Client: The target is a bacteriocin of the lactococcin 972 family from Actinomycetes, possibly just one domain of it. Its sequence is: MVVAVGLLAGAQVGAAGAWESAGMRTQYPSAGGTWEYGYYNLYLRSYYTVNKCHGSTVSKKIHGAYEKVARSIDTRGGKKSIAEIWTLNSPGLDGQYHYRVC

The starting design is a 65-residue minibinder: DEMSVIDKIDIAFENVFEELDLTPSEKAQLVVLFFLAEEGGAKIKSKKYRKIYNRIKKTIKKLFQ

Structure prediction before any mutation:
């Protein structure tokens, strides 16, 4: 059960067992740069820009019966890494968003 | 209950869209057209979109077997 959202690992996740909340969020990781993520315009999105090797990842789950992962390539400093998954919203949709430095 | 009807429709769109080179705008238009067509015979004038619509319906039918 994942009713509680764990923000402590530096990854951002939506509320468990409910519709994915719409809207992009912006954070400024301690590793540097700008991390933009969220569900917007029918895409789960994770975008990261930083002046070092980096990347981003999005995962989609539906009630644990379906899972898809989109992982960006390793991206040169100064360029935006892009991970996106197209999806309708639904009661069982759970999006998870990640960034990384290499 | 497992997956809802909406979840199956979503997966059908995803499967078809992965095989096509559609813009986000085109994907959004197809979603609207699909539900309008299913609601009461809305007109899909684009030959391209009608083919994709038929493909999505076929995929949904397969998922409900």
């Amino acid at each position: 059960m994942v009713v509680a959202v764990g923000l402590l690992a530096g990854a951002q996740v939506g509320a468990a067992g409910a519709w994915e909340s719409a809207g992009m969020r912006t954070q400024y990781p301690s590793a540097g740069g700008t991390w933009e993520y969220g569900y917007y315009n029918l895409y789960l999105r994770s975008y990261y820009t930083v002046n070092k090797c980096h990347g981003s990842t999005v995962s989609k789950k539906i009630h644990g019966a379906y899972e898809k992962v989109a992982r960006s390539i390793d991206t040169r400093g100064g360029k935006k890494s892009i991970a996106e998954i197209w999806t309708l919203n639904s009661p069982g949709l759970d999006g998870q968003y990640h960034y990384r430095v290499c | 209950d497992e997956m809802s009807v909406i979840d199956k429709i979503d997966i059908a769109f995803e499967n078809v869209f992965e095989e096509l080179d559609l813009t986000p705008s085109e994907k959004a238009q197809l979603v609207v057209l699909f539900f309008l067509a299913e609601e009461g015979g809305a007109k899909i004038k684009s030959k391209k979109y009608r083919k994709i619509y038929n493909r999505i319906k076929k995929t949904i039918k397969k998922l409900f077997q």

What is the site like?

Consultant: It spans strands and loops. The target's strands supply aromatic Y43, Y66 and W86, nonpolar I62 and positively charged K60 and K68, while its loops supply W19, H63 and the stretch from T87 to G92. All the structures and effects we discuss come from computation, and none from experiment. Each design modifies the best one so far, which I call the template.

Client: What does E2D do to the binder?

Consultant: E2 lies in the binder's opening loop and only grazes target H63. Affinity is expected to stay about the same, so the template stands. The shorter D2 grazes H63 too, which suggests that neither acid contributes much.

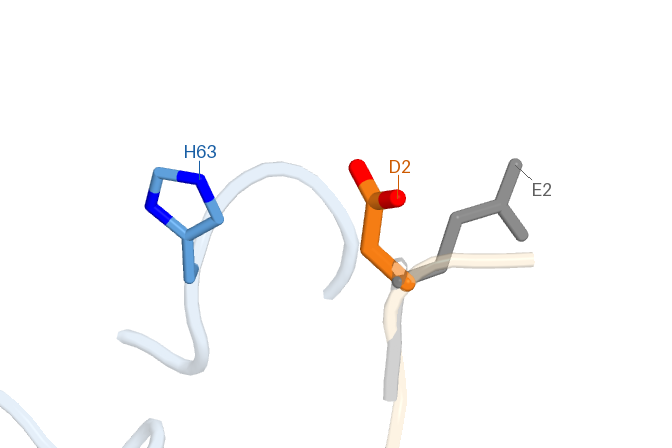
E2D is shown beside target H63, with the old side chain gray, the new one orange and target residues blue. Here and below, any dashes link polar atoms that lie close in one sampled model; the text goes by what most predictions agree on, which may be fewer bonds.

Client: And V31W?

Consultant: V31, on the binder's second helix, rests against target W86 and L88. The change is predicted to destabilize the complex and is dropped. No reliable pose emerges, so I can only infer that tryptophan is too bulky for the space valine fills.

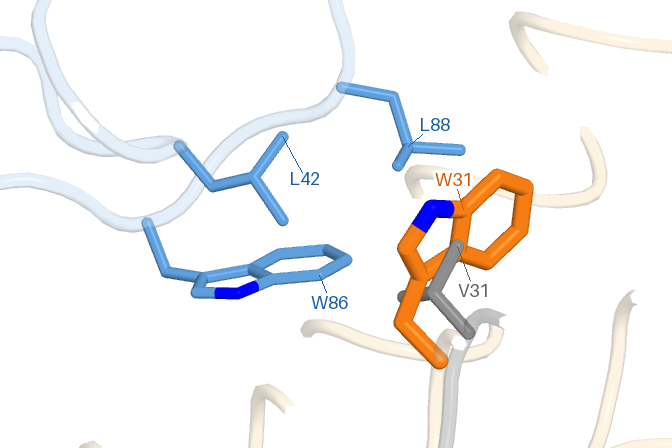
V31W is shown with target L42, W86 and L88.

Client: What about A28E together with Q65K?

Consultant: A28, on the second helix, brushes target L42, while Q65, at the binder's end, has no lasting target contact. This design is less likely to bind, by the model, and neither change is kept. Its placement is uncertain. A charge beside leucine may be unfavorable, but the two effects cannot be separated.

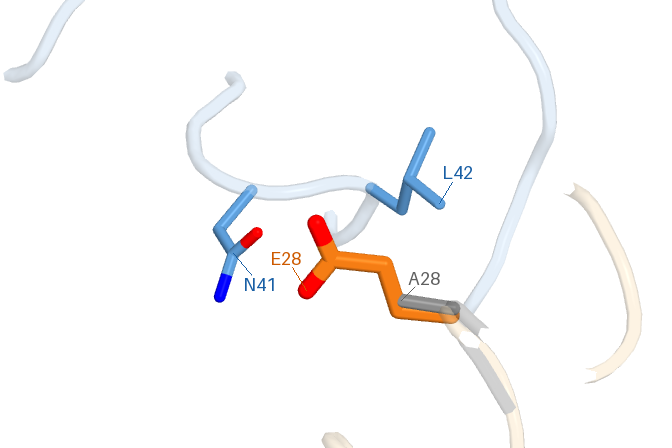
A28E is shown near target N41 and L42.

Client: How does D10L fare?

Consultant: D10, on the first helix, forms a salt bridge with target K60, hydrogen bonds to target T87 and the L88 backbone, and leans on L88. Leucine is expected to reduce affinity, so the template stays. There is no dependable pose to inspect, but a hydrocarbon side chain cannot make those polar bonds, which is the likely cost.

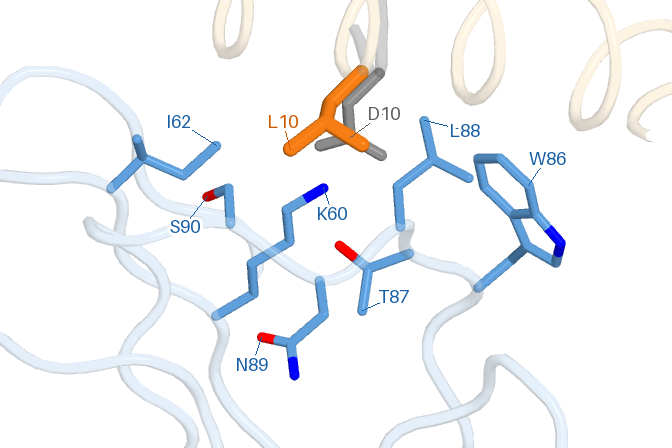
D10L is laid onto the earlier pose, among target K60, I62 and W86 through S90.

Client: And D10N?

Consultant: This replaces the same aspartate, with its links to target K60, T87 and L88. It is predicted to stabilize the complex and becomes the template. N10 gives up the salt bridge but keeps both hydrogen bonds, adds one to target S90, and nestles against I62, L88 and S90. Its amide can both donate and accept hydrogen bonds, which probably suits this loop. Elsewhere, binder M3 gains contact with target H63, and binder I6 with target W19 and P91, though binder K27 loses its hydrogen bond to target Y43.

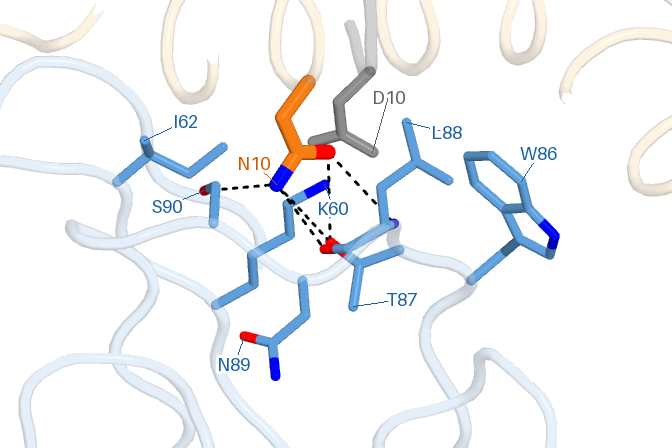
D10N is shown with target K60, I62 and W86 through S90.

Client: What happens with E14Q?

Consultant: E14, on the first helix, forms salt bridges with target K60 and K68, and both touches and hydrogen bonds to target Y66. By the model, the glutamine version is more likely to bind, and it is carried forward. Q14 stays against Y66 and hydrogen bonds to K60 and the target's W86 backbone, while binder N10 gains a bond to K60. These neutral bonds may be worth more than salt bridges, which carry the cost of pulling water away from charges.

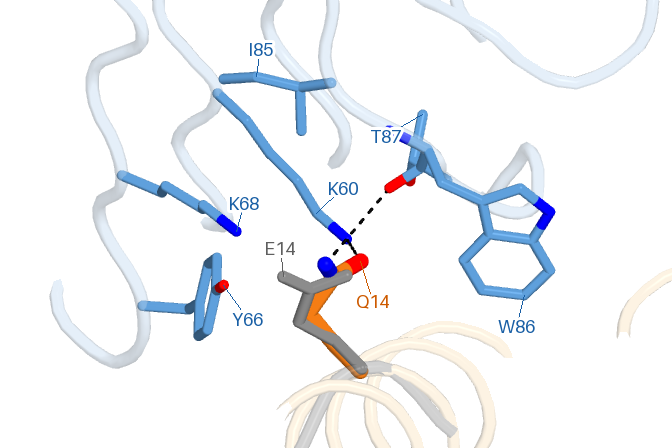
E14Q is shown with target K60, Y66, K68 and I85 through T87.

Client: What does I11W do?

Consultant: I11, on the first helix, sits against target I62 and Y66. Tryptophan is predicted to destabilize the complex, so isoleucine stays. W11 touches Y66 but not I62, and binder Q14 loses its bond to the target's W86 backbone. The large ring may nudge the helix out of position.

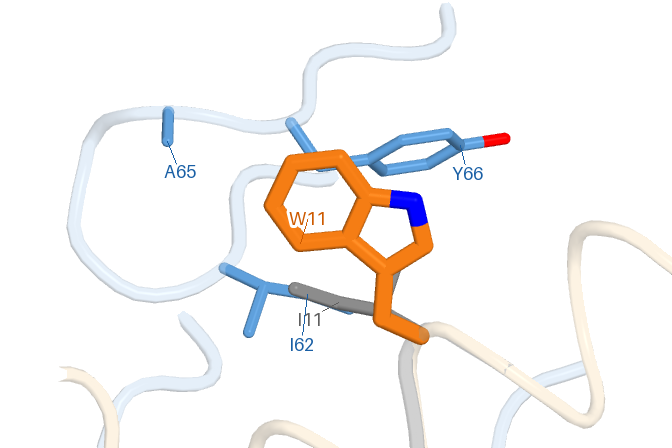
I11W is overlaid beside target I62, A65 and Y66.

Client: How about N10H with K27R?

Consultant: N10 hydrogen bonds to target K60, T87, S90 and the L88 backbone, and K27, on the second helix, lies against target W86. Together the changes are expected to reduce affinity and are set aside. H10 and R27 preserve those contacts, but binder I11 loses target Y66 and binder F13 loses target W86. Fitting larger side chains may loosen their neighbors, though neither change can be singled out.

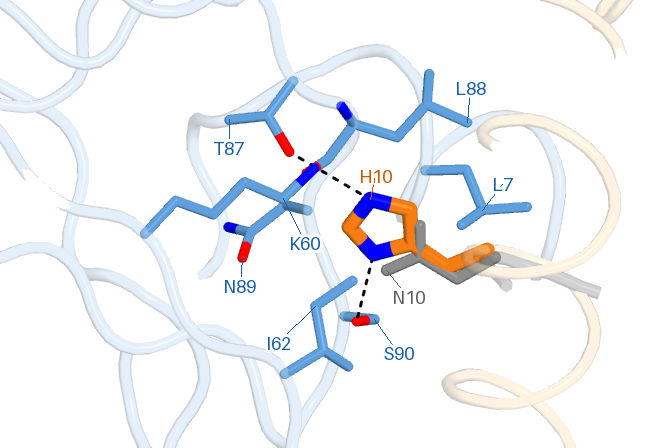
N10H is overlaid among target residues including K60, I62 and T87 through S90.

Client: And Q14S?

Consultant: Q14 bonds to target K60 and the W86 backbone and rests on target Y66. Serine is expected to enhance affinity, and this design becomes the template. S14 retains the K60 bond and the Y66 contact without reaching W86. Binder N10 also loses its bond to K60, and binder I11 its contact with Y66, so the contacts do not explain the gain. Possibly a short side chain sacrifices less freedom on binding.

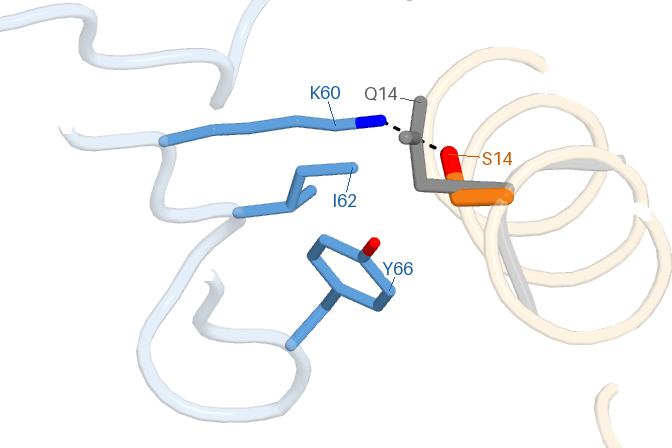
Q14S is overlaid beside target K60, I62 and Y66.

Client: What does N10L do on this template?

Consultant: N10 fits against target I62, L88 and S90, with hydrogen bonds to T87, S90 and the L88 backbone. With leucine, the design is less likely to bind, by the model, so N10 remains. L10 fits against the same residues but makes none of the bonds, and binder F13 comes away from target W86 and L88. Filling this space is apparently not enough without polar partners for the loop.

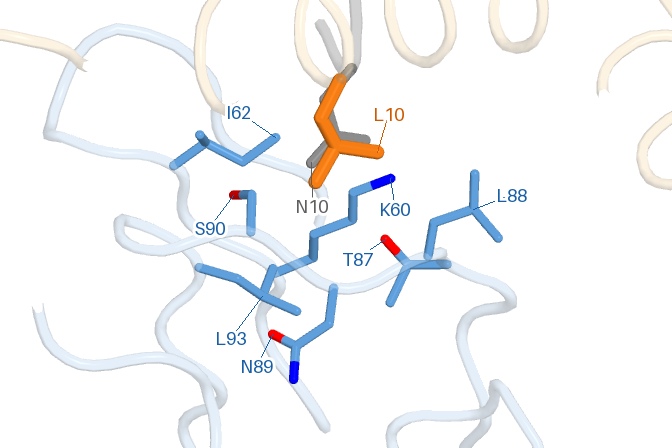
N10L is shown with target K60, I62, T87 through S90 and L93.

Client: What about I6L combined with E18D?

Consultant: Both are on the first helix, where I6 touches target W19, S90 and P91, and E18 hydrogen bonds to target Y66. The pair is predicted to stabilize the complex, and both enter the template. L6 keeps W19 and P91 but leaves S90. D18 keeps the Y66 bond and settles against target K68 in a salt bridge. That pairing is a plausible reason, but neither change appears alone, so the credit cannot be assigned.

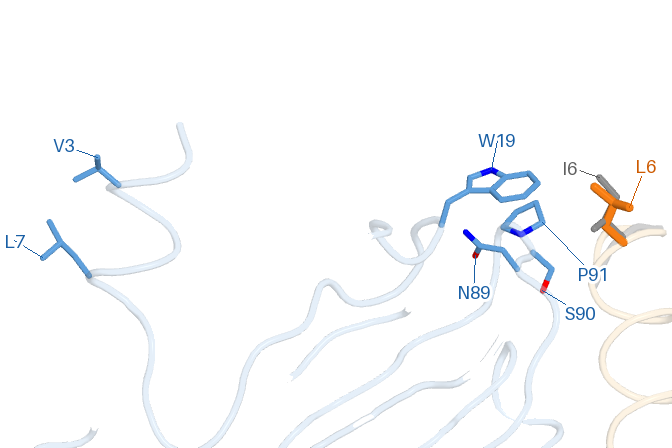
I6L is shown with target residues including W19, S90 and P91.

Client: And N10Q?

Consultant: N10 still holds the target loop through T87, L88 and S90. Lengthening it is expected to reduce affinity, and the change is dropped. Q10 makes the same contacts and even adds a hydrogen bond to target K60, yet binder M3, F13 and P24 lose target A65, W86 and Y43, respectively. The extra methylene probably preserves the local bonds at the expense of the wider fit.

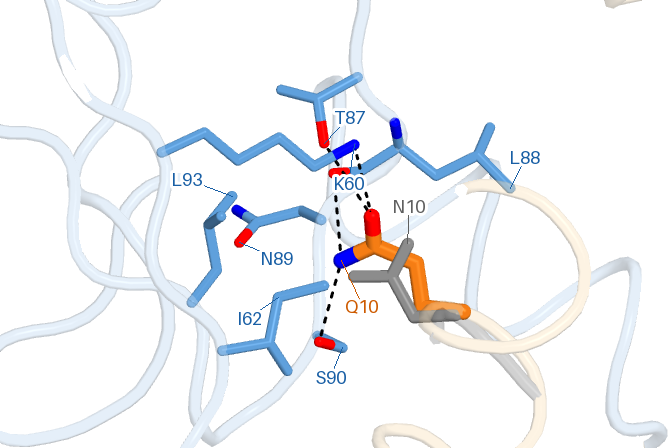
N10Q is overlaid among target K60, I62, T87 through S90 and L93.

Client: What comes of D21N?

Consultant: D21 is in a binder loop and makes no consistent contact with the target. The design is about as likely to bind as before, by the model, so the template holds. N21 finds no steady partner either, suggesting that this charge matters little.

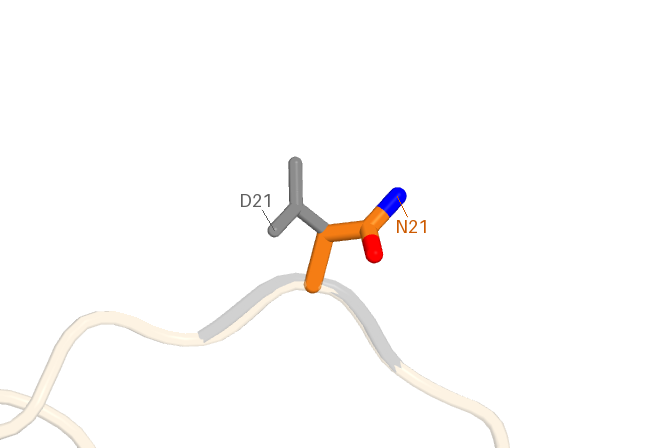
D21N is overlaid, with no target residue near enough to draw.

Client: And V5L?

Consultant: V5 is on the first helix but has no regular target partner. Predicted stability is essentially unchanged, and valine stays. L5 also remains off the interface. Binder D7 picks up contacts with target H63, and binder D18 leans on target Y66, without evident benefit.

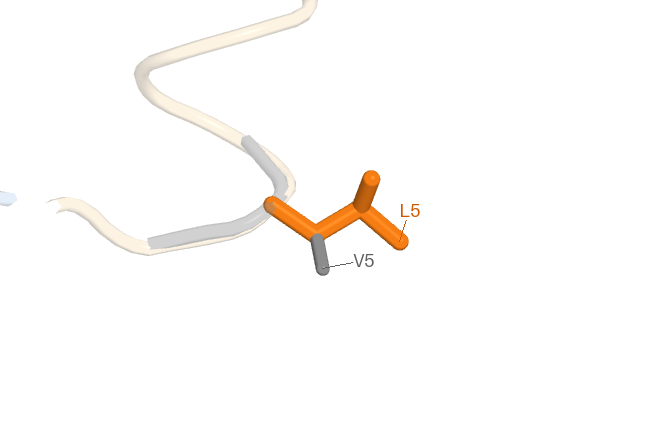
V5L is shown, with no target residue within drawing range.

Client: How about E2N?

Consultant: E2 only skims target H63 from the opening loop. Removing its charge is expected to leave affinity much as it is, so the change is not adopted. N2 skims H63 as well, and a new hydrogen bond from binder D7 to that histidine makes no apparent difference.

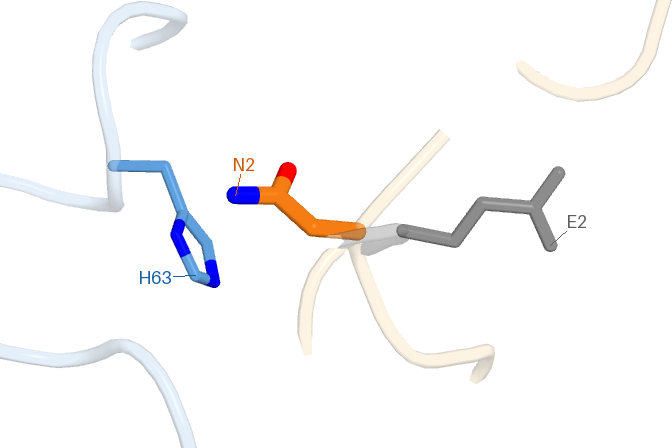
E2N is overlaid next to target H63.

Client: What do F17D and K27I do together?

Consultant: F17, from the first helix, and K27, from the second, both press on target W86. This design is predicted to destabilize the complex greatly and is discarded. I27 still meets W86, but D17 hardly reaches it, and binder N10 loses its bond to target T87. Trading an aromatic ring for a small acid beside tryptophan is a likely cause, although K27I may contribute.

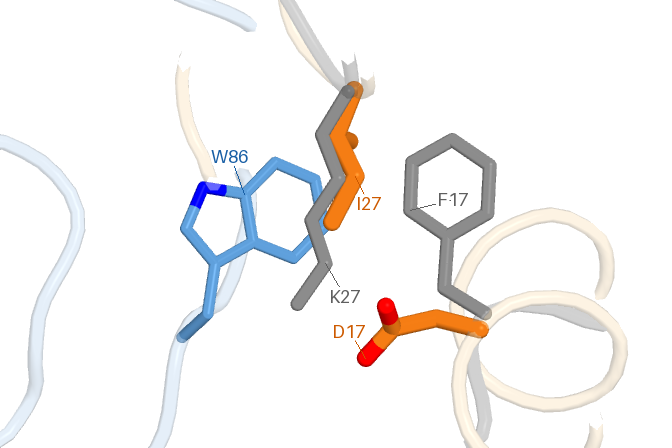
F17D and K27I are overlaid around target W86.

Client: And S46N?

Consultant: S46 lies in a binder loop with no persistent target contact. The model finds binding about equally likely, leaving the template as it is. N46 does not engage the target either, which presumably explains it.

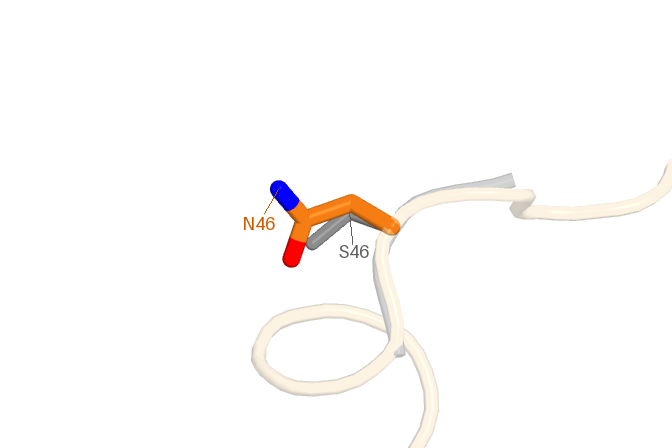
S46N is shown, with no target residue close enough to appear.

Client: What happens with S14K?

Consultant: S14 hydrogen bonds to target K60 and touches target Y66. Lysine is expected to reduce affinity sharply, so serine stays. The binder adopts a different pose, in which K14 bonds to target Y43 and lies against target W86. A long, positive side chain is probably repelled by target K60 and K68 in the original arrangement.

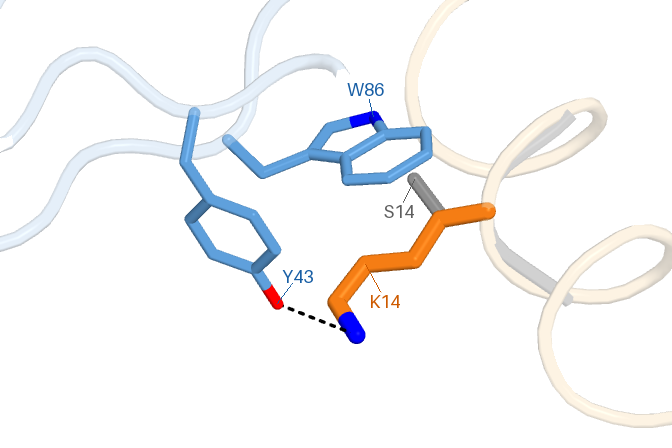
S14K is shown with target Y43 and W86, the old binder laid onto the new pose.

Client: And I11L with F17D?

Consultant: In the template, I11 touches target I62 and Y66, and F17 rests on target W86. By the model, this combination is less likely to bind, and it is not kept. L11 retains only Y66. D17 still touches W86, but binder N15 and P24 lose target Y66 and Y43, respectively. The altered branching at 11, the missing ring at 17, or both could be responsible.

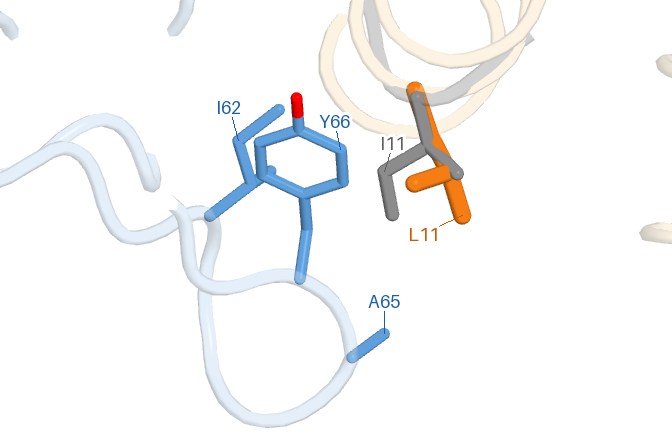
I11L is overlaid beside target I62, A65 and Y66.

Client: Which design comes out best overall?

Consultant: The template carrying I6L, D10N, E14S and E18D. It is far more likely to bind than the starting design, by the model, and its interface is predicted with confidence. Its sequence is: DEMSVLDKINIAFSNVFDELDLTPSEKAQLVVLFFLAEEGGAKIKSKKYRKIYNRIKKTIKKLFQ

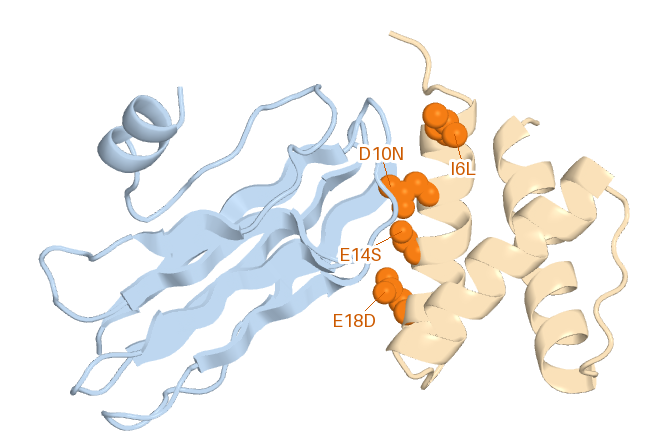
The final complex is shown with the target pale blue, the binder pale orange and the side chains that differ from the start as orange spheres.

Client: So what does this target want from a binder?

Consultant: The predictions favor a first helix that offers compact polar side chains amid nonpolar ones. At binder position 10 they prefer asparagine, which hydrogen bonds to target T87, S90 and the L88 backbone, over aspartate, leucine or glutamine. At 14, beside target K60 and Y66, they prefer something small and neutral, with serine ahead of glutamine and glutamine ahead of glutamate. Leucine at 6, against target W19 and P91, and aspartate at 18, paired with target K68, are favored as a combination.

Around these, the predictions favor keeping isoleucine at 11 against target I62 and Y66, and keeping binder F13, F17, K27 and V31 gathered around target W86. The modest changes at binder positions 2, 5, 21 and 46 make little difference. The things to avoid are tryptophan at 11 or 31, lysine at 14 and probably aspartate at 17, though that appears only alongside other changes. An extra salt bridge or hydrogen bond does not by itself raise predicted affinity here, and it seems to matter more that each side chain fits without disturbing its neighbors.